The binder covered a largely helical surface of kinesin light chain from Lygus hesperus, where exposed methionine, leucine and valine side chains lay among polar ones. The starting design, a 64-residue minibinder, met this surface with its first and third helices.

Target sequence: MACAKEEMGEYIEMKTLLLESLAVHEQKFTAKHAKVGRVLLQLTRAHGYCNEPEAQLRTAERALGIIQGHCGPTHLQTTNAMMAVADAYGANRDVHRQLQLAQHVMERL

Starting binder sequence: QSEAFKEIRKLAKKAVEKFSKYGSNKKIILKALSAIASEDDGEEHTPKLLNILTFLIKILISLQ

Computed backbone of the complex, before any changes:
């Protein structure tokens, strides 16, 4: 029980640091810069650990849009972002969209 | 749903086929995917199986 509380505190701290990092990156660069996309993927994982599935999905979709815009639809970074969105669909219990996106990724590998 | 369960098994089989050619460092992950592909009894656990499948695919992609 103590380990689970300690881990949740660590995940909340990780999320807070990533939100601060996002704010800094958005001020230093544009909101659609590639580095912002990478921070958003890290923040997506943090939302997942904190059991925030709606925020997880919003953040993942934003990251995918940025990364795909920079790297194109078939780059490994875009594929990783697509799988982050699939994971977020799972967290939101959207089996259909999760499966469709995982199938789409697999078809292009 | 029964259709989603069938599609999950198909996707697991496709992942095994696509990634089995890239060396032995993925052997445990491919074994887990093969188990999902051959699952007879997991239809009631479709959301959990898909989450596991999604996770395993992510790991395989990252190991490339």
């Amino acid at each position: 029980m103590a380990c689970a509380k300690e881990e949740m505190g660590e995940y909340i701290e990780m999320k807070t640091l990533l939100l601060e990092s996002l704010a800094v990156h958005e001020q230093k660069f544009t909101a659609k810069h590639a580095k912002v996309g990478r921070v958003l993927l890290q923040l997506t994982r943090a939302h997942g650990y904190c059991n925030e599935p709606e925020a997880q999905l919003r953040t993942a979709e934003r990251a995918l849009g940025i990364i795909q815009g920079h790297c194109g639809p078939t780059h490994l970074q875009t594929t990783n972002a697509m799988m982050a969105v699939a994971d977020a669909y799972g967290a939101n219990r959207d089996v259909h969209r999760q499966l469709q996106l995982a199938q789409h990724v697999m078809e292009r590998l | 749903q029964s259709e989603a369960f069938k599609e999950i098994r198909k996707l697991a089989k496709k992942a095994v086929e696509k990634f089995s050619k890239y060396g032995s460092n993925k052997k445990i992950i491919l074994k887990a995917l093969s188990a999902i592909a051959s699952e007879d009894d997991g239809e009631e656990h479709t959301p959990k199986l898909l989450n596991i499948l999604t996770f395993l695919i992510k790991i395989l992609i990252s190991l490339q």

All structures and outcomes described here were computed, and none was measured. At each step a script made one or more replacements in the parent, the best design up to that point. Residues numbered up to 64 belong to the binder, and those from 76 onward to the target.

Step 1 was E7D/N51H. In helix 1, E7 had rested against L99 and hydrogen-bonded to Q103, while N51 in helix 3 had hydrogen-bonded to Q98. The pair was predicted to destabilize the complex severely, and no reliable binding mode emerged. A shorter acid and a bulkier ring may each have disrupted a hydrogen bond.

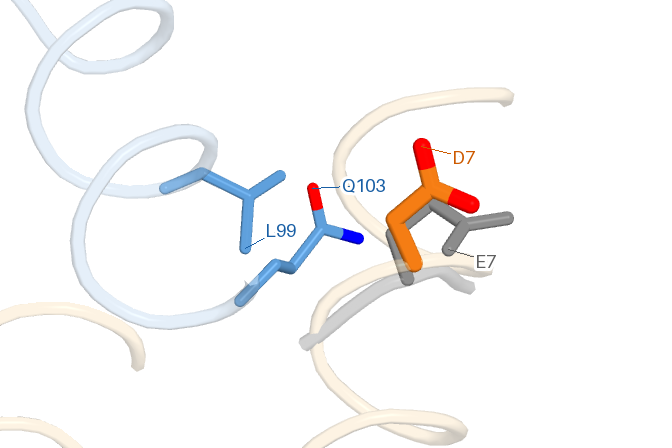
E7D near target L99 and Q103, with the old side chain gray, the new one orange and target residues blue. Throughout, dashed lines are the polar contacts of just the one model drawn; the text counts only contacts that most of the models share.

Step 2, K58R, exchanged a helix 3 lysine that lay against M83 and formed a salt bridge with D87. Computed binding went down. Arginine kept both interactions, and T54 gained contacts with M83, D87 and Q98, while A15 lost M106. These shifts did not clearly explain the decline.

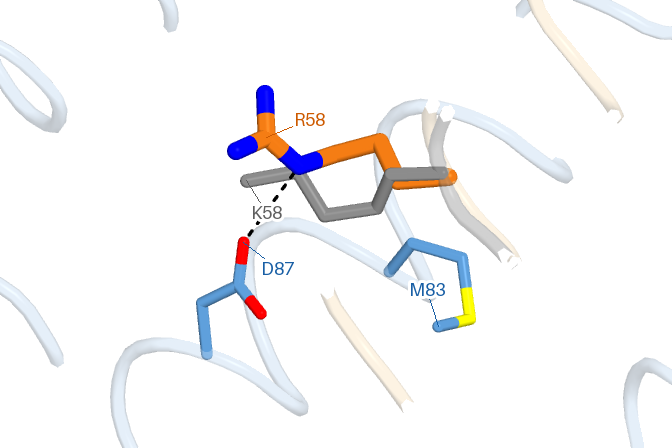
K58R beside target M83 and D87.

In step 3, I61R replaced an isoleucine late in helix 3 that touched T79 and L109. It was predicted to be very harmful, leaving the binder's placement uncertain. A long, charged side chain probably suited this partly nonpolar site poorly.

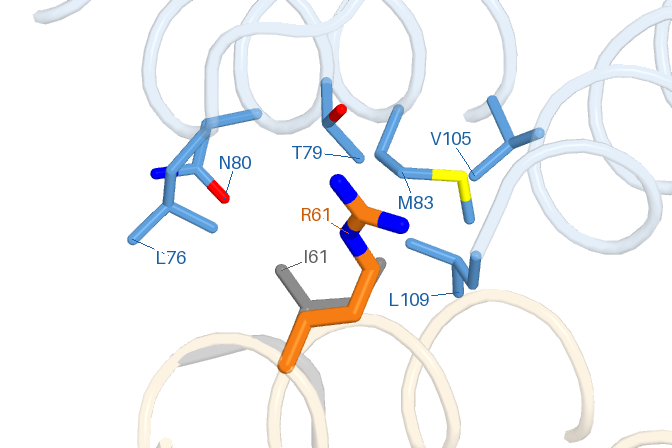
I61R overlaid on the parent's pose, with target T79, M83 and L109.

Step 4 introduced L50A in helix 3, where leucine had nestled among V95, Q98 and L99. The replacement was predicted to destabilize the complex. Alanine only grazed those residues, and although I8 reached L99, the E7 hydrogen bond to Q103 and the K14 contact with M106 disappeared. Leucine's bulk apparently helped seat the binder.

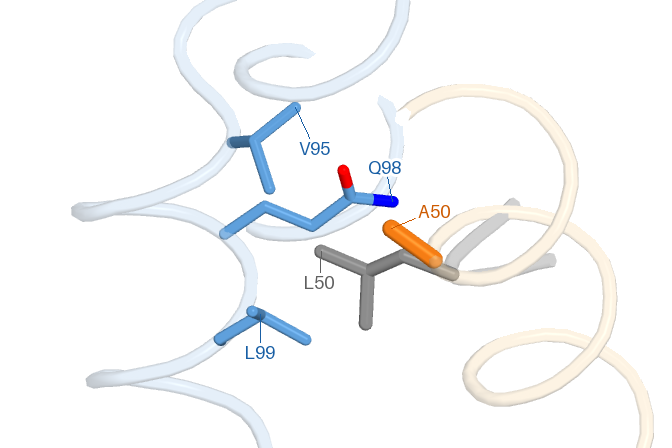
L50A facing target V95, Q98 and L99.

Step 5 combined I8T/I57A. I8 in helix 1 had only brushed L99, whereas I57 in helix 3 spanned M83 and M106. Computed binding fell sharply, and no pose could be trusted. Removing nonpolar bulk between the two methionines was a plausible cause, though I57A was not tested alone.

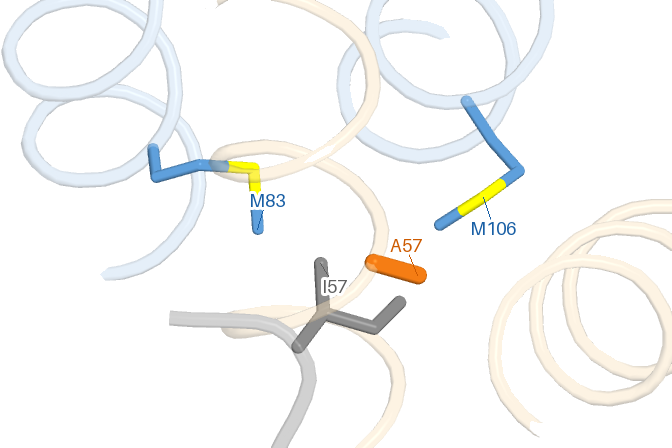
I57A overlaid on the parent's pose, with target M83 and M106.

Step 6, E7D/I61M, altered the glutamate that met L99 and Q103 and the isoleucine that met T79 and L109. Together they were predicted to be harmful. Methionine kept its predecessor's partners and added N80, M83 and V105, and I8 gained L99. Aspartate retained L99 but lost the Q103 hydrogen bond, probably for lack of reach, and this may have outweighed the added contacts.

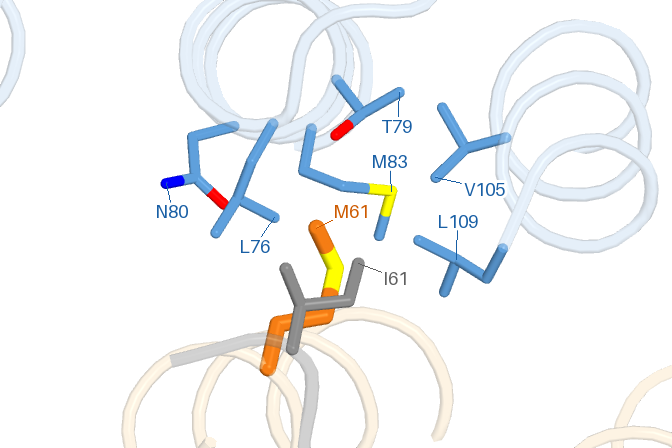
I61M among target T79, N80, M83, V105 and L109.

Step 7 paired K18G/L50A. K18 in helix 1 had lain along M106 and L109 and hydrogen-bonded to the L109 backbone; L50 had touched V95, Q98 and L99. The complex was predicted to be strongly destabilized. Glycine made no lasting contact, alanine hardly any, L11 lost A102 and M106, and E7 lost its hydrogen bond. Since the decline exceeded that of L50A alone, K18G probably added to it by removing contacts or loosening the helix.

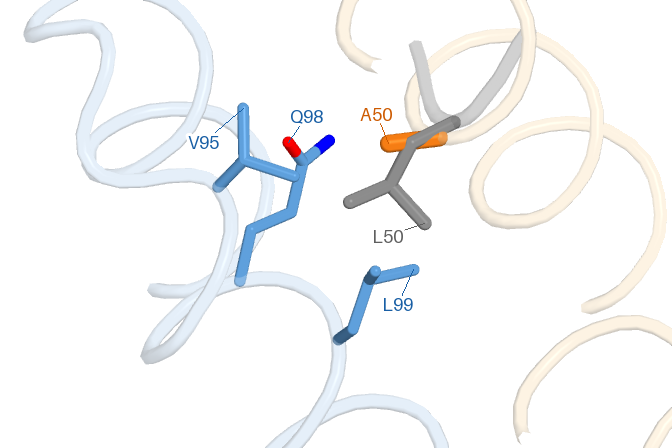
L50A opposite target V95, Q98 and L99.

In step 8, L50E put an acid in place of the leucine contacting V95, Q98 and L99. Computed binding went down steeply, with no dependable arrangement of the two chains. Burying a charge against valine and leucine was probably costly, and both variants at this position pointed to a need for a sizeable hydrophobic group.

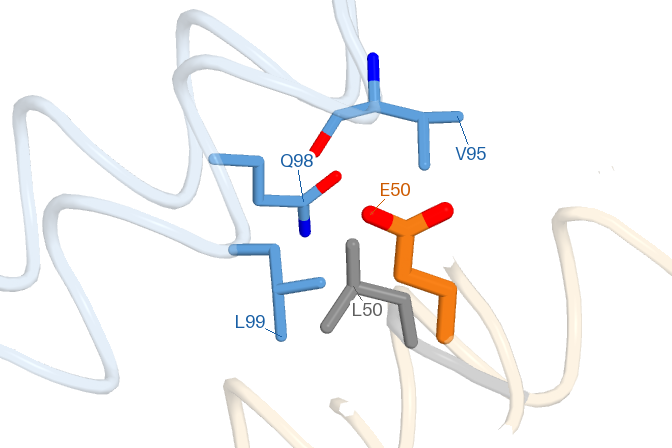
L50E overlaid on the parent's pose, with target V95, Q98 and L99.

Step 9, K18L/I61Q, changed two neighbors of L109, the lysine that bonded to its backbone and the isoleucine that also touched T79. The combination was predicted to be highly harmful and gave no credible pose. Leucine's side chain could not donate a hydrogen bond and glutamine was more polar than isoleucine, so either may have contributed.

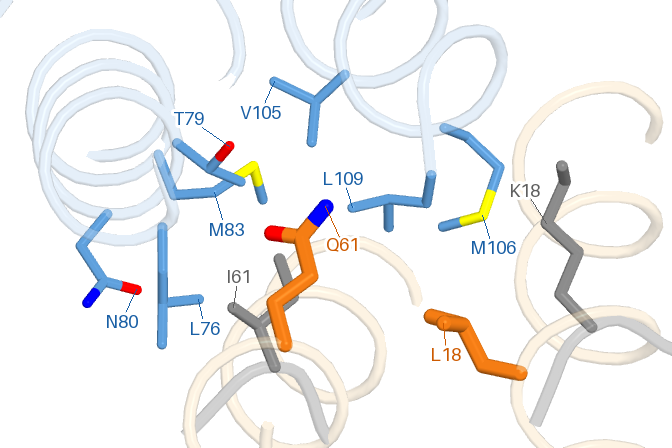
K18L/I61Q overlaid on the parent's pose, with target T79, M106 and L109.

Step 10 made K26A in helix 2, at a lysine with no persistent target contact. Computed binding went up, and this design became the parent. Alanine also stayed clear of the target, so the contacts offered no explanation, although its preference for helices may have steadied the fold.

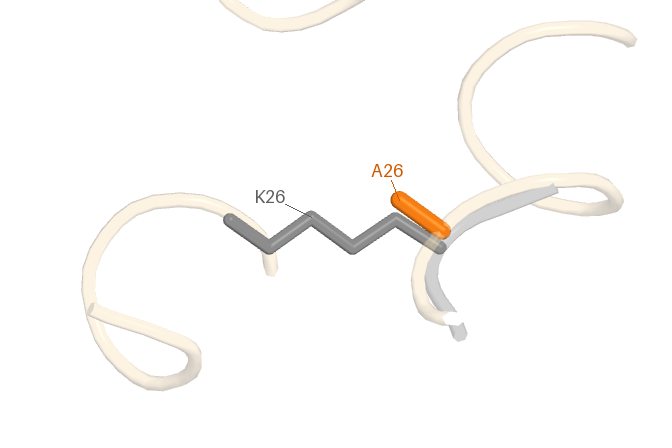
K26A, with no target residue close enough to show.

Step 11 was P47Q/Q64M. P47 in helix 3 had touched V95, and the terminal Q64 had just skimmed L76. The pair was predicted to stabilize the complex and was carried forward alongside K26A. Q47 kept V95, reached R93 and hydrogen-bonded to Q98, while M64 settled against L109 and I61 gained M83. Added contacts at both ends of helix 3 probably helped, but the credit could not be divided.

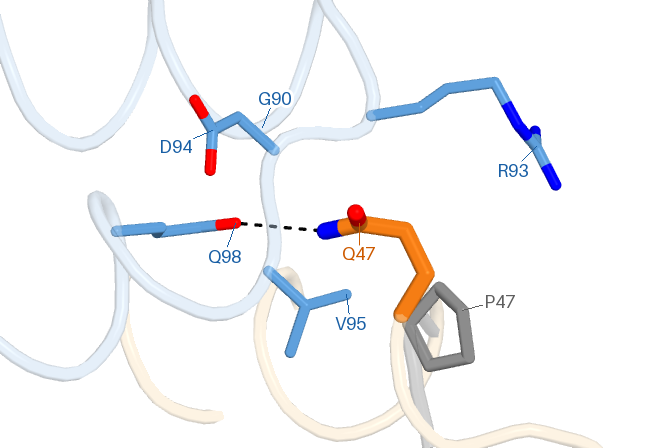
P47Q near target R93, V95 and Q98.

In step 12, E43Q/I61R changed a loop glutamate without stable target contacts and the isoleucine now touching T79, M83 and L109. Computed binding declined. Q43 made no regular contact either. R61 stayed against T79 and L109 and hydrogen-bonded to T79 and N80 but gave up M83, and K14 lost M106. The new polar bonds apparently did not make up for the lost nonpolar fit.

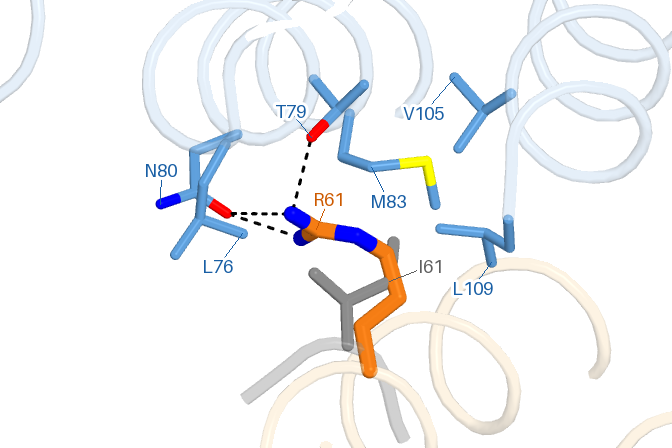
I61R beside target T79, N80, M83 and L109.

Step 13, L33I/I61R, joined a replacement in helix 2, where L33 had no consistent target partner, with another exchange of the isoleucine on T79, M83 and L109. Major destabilization of the complex was predicted, and the docking was unresolved. This agreed with arginine fitting poorly at position 61, though L33I may have contributed.

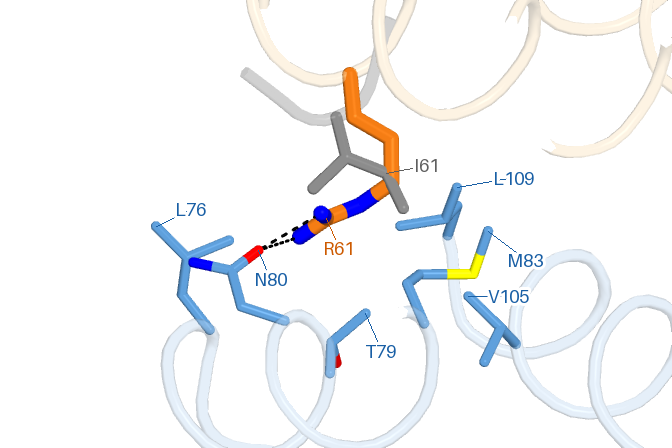
I61R with target T79, M83 and L109.

Step 14 introduced R9N at a helix 1 arginine that did not regularly meet the target. It was predicted to be harmful. Asparagine likewise stayed off the interface, yet A15 lost M106 and F19 lost M106 and L109, while L60 gained both and I8 gained L99. Asparagine's low helix propensity may have shifted helix 1.

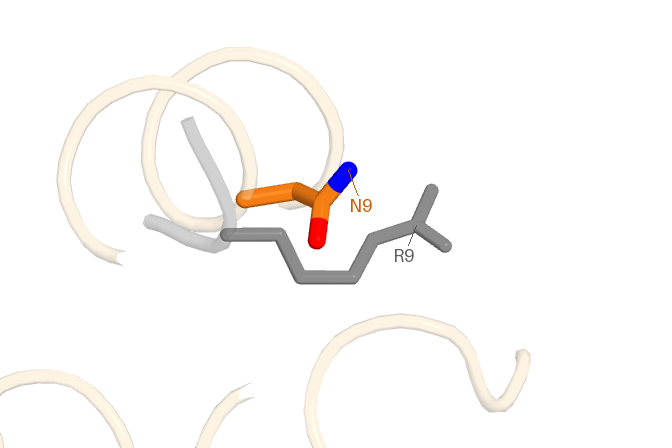
R9N, with no target residue near enough to draw.

Step 15 combined L33I/T46R. L33 lay off the interface, and T46 in helix 3 made only glancing contact with V95. Computed binding went down. I33 remained clear of the target, R46 leaned on V95, and E44 formed a salt bridge with R93, but F19 lost M106 and L109. Gains at one end of the site may have come at the other's expense.

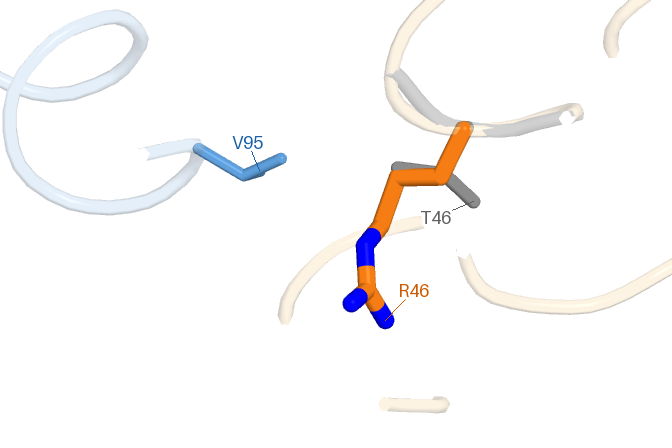
T46R next to target V95.

Step 16 was L11S/K58L. L11 in helix 1 had fitted against A102, Q103 and M106, and K58 had touched M83 and paired with D87. The replacements were predicted to destabilize the complex greatly, and no well-defined pose remained. Serine lacked nonpolar bulk and leucine lacked a charge, and either deficit could have been responsible.

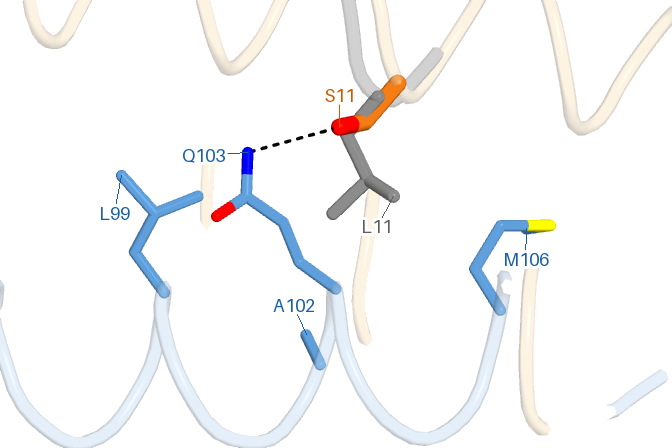
L11S facing target L99, A102, Q103 and M106.

In step 17, A4R/K58R replaced a helix 1 alanine at the fringe of V95 and L99 and the lysine on M83 and D87. Computed binding decreased. R4 touched V95, and R58 kept M83 and the salt bridge while adding A84. T54 gained the same contacts as in step 2, but Q47 lost R93 and I61 lost M83. The larger arginine head at position 58 may have nudged helix 3 in both steps.

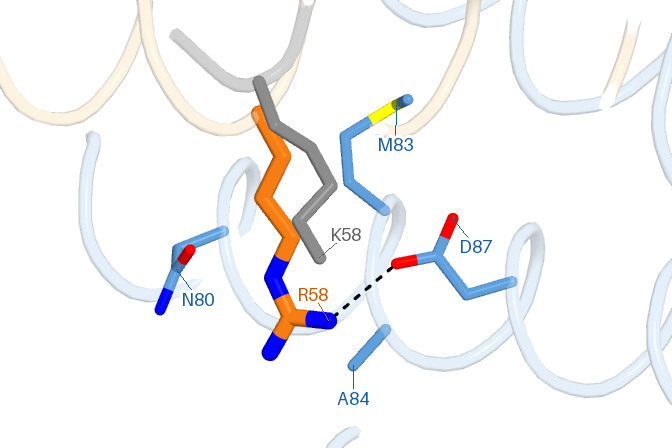
K58R with target N80, M83, A84 and D87.

Step 18, Q47Y/M64V, changed the glutamine that touched R93 and V95 and bonded to Q98, along with the methionine on L109. The pair was predicted to be harmful. Tyrosine kept R93 and V95 but lost the hydrogen bond, and the shorter valine scarcely reached L109. Either loss could have accounted for the decline.

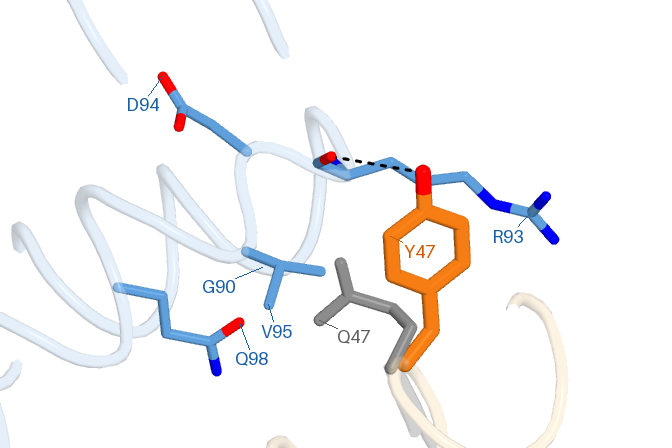
Q47Y near target R93, V95 and Q98.

The best design overall came from step 11. It carried K26A/P47Q/Q64M, had a confidently modelled interface and was predicted to bind better than the start.

Final binder sequence: QSEAFKEIRKLAKKAVEKFSKYGSNAKIILKALSAIASEDDGEEHTQKLLNILTFLIKILISLM

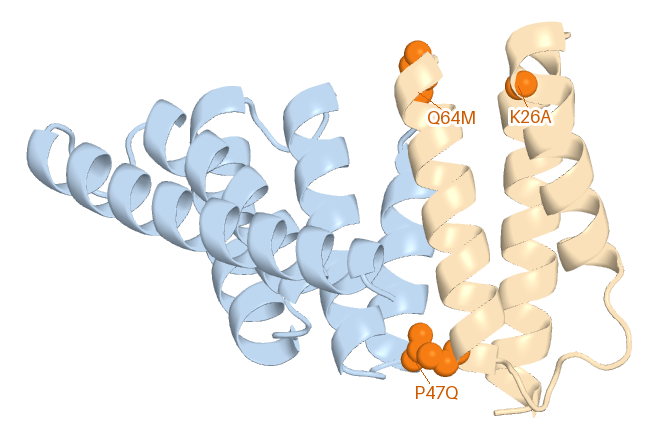
The final complex, with the target pale blue, the binder pale orange and side chains differing from the start as orange spheres.

The predictions favored nonpolar coverage of the target's hydrophobic residues, with binder L50 on V95 and L99, I61 on T79, M83 and L109, L11 on A102 and M106, and I57 between M83 and M106. F19 and M64 completed the cover around L109. Around these they favored polar side chains able to reach their partners: K58 to D87, E7 to Q103, K18 to the L109 backbone, and Q47, N51 and T54 to Q98. The evidence was most direct for L50, K58 and I61, which were each replaced alone; the other interface positions were changed only in pairs or left untested.

The predictions argued against a small or acidic residue at position 50, arginine at 58 or 61, and combinations that stripped away nonpolar bulk or hydrogen bonds. Extra contacts alone did not ensure better computed binding. Positions off the interface also mattered, with alanine favored over lysine at 26 and arginine over asparagine at 9.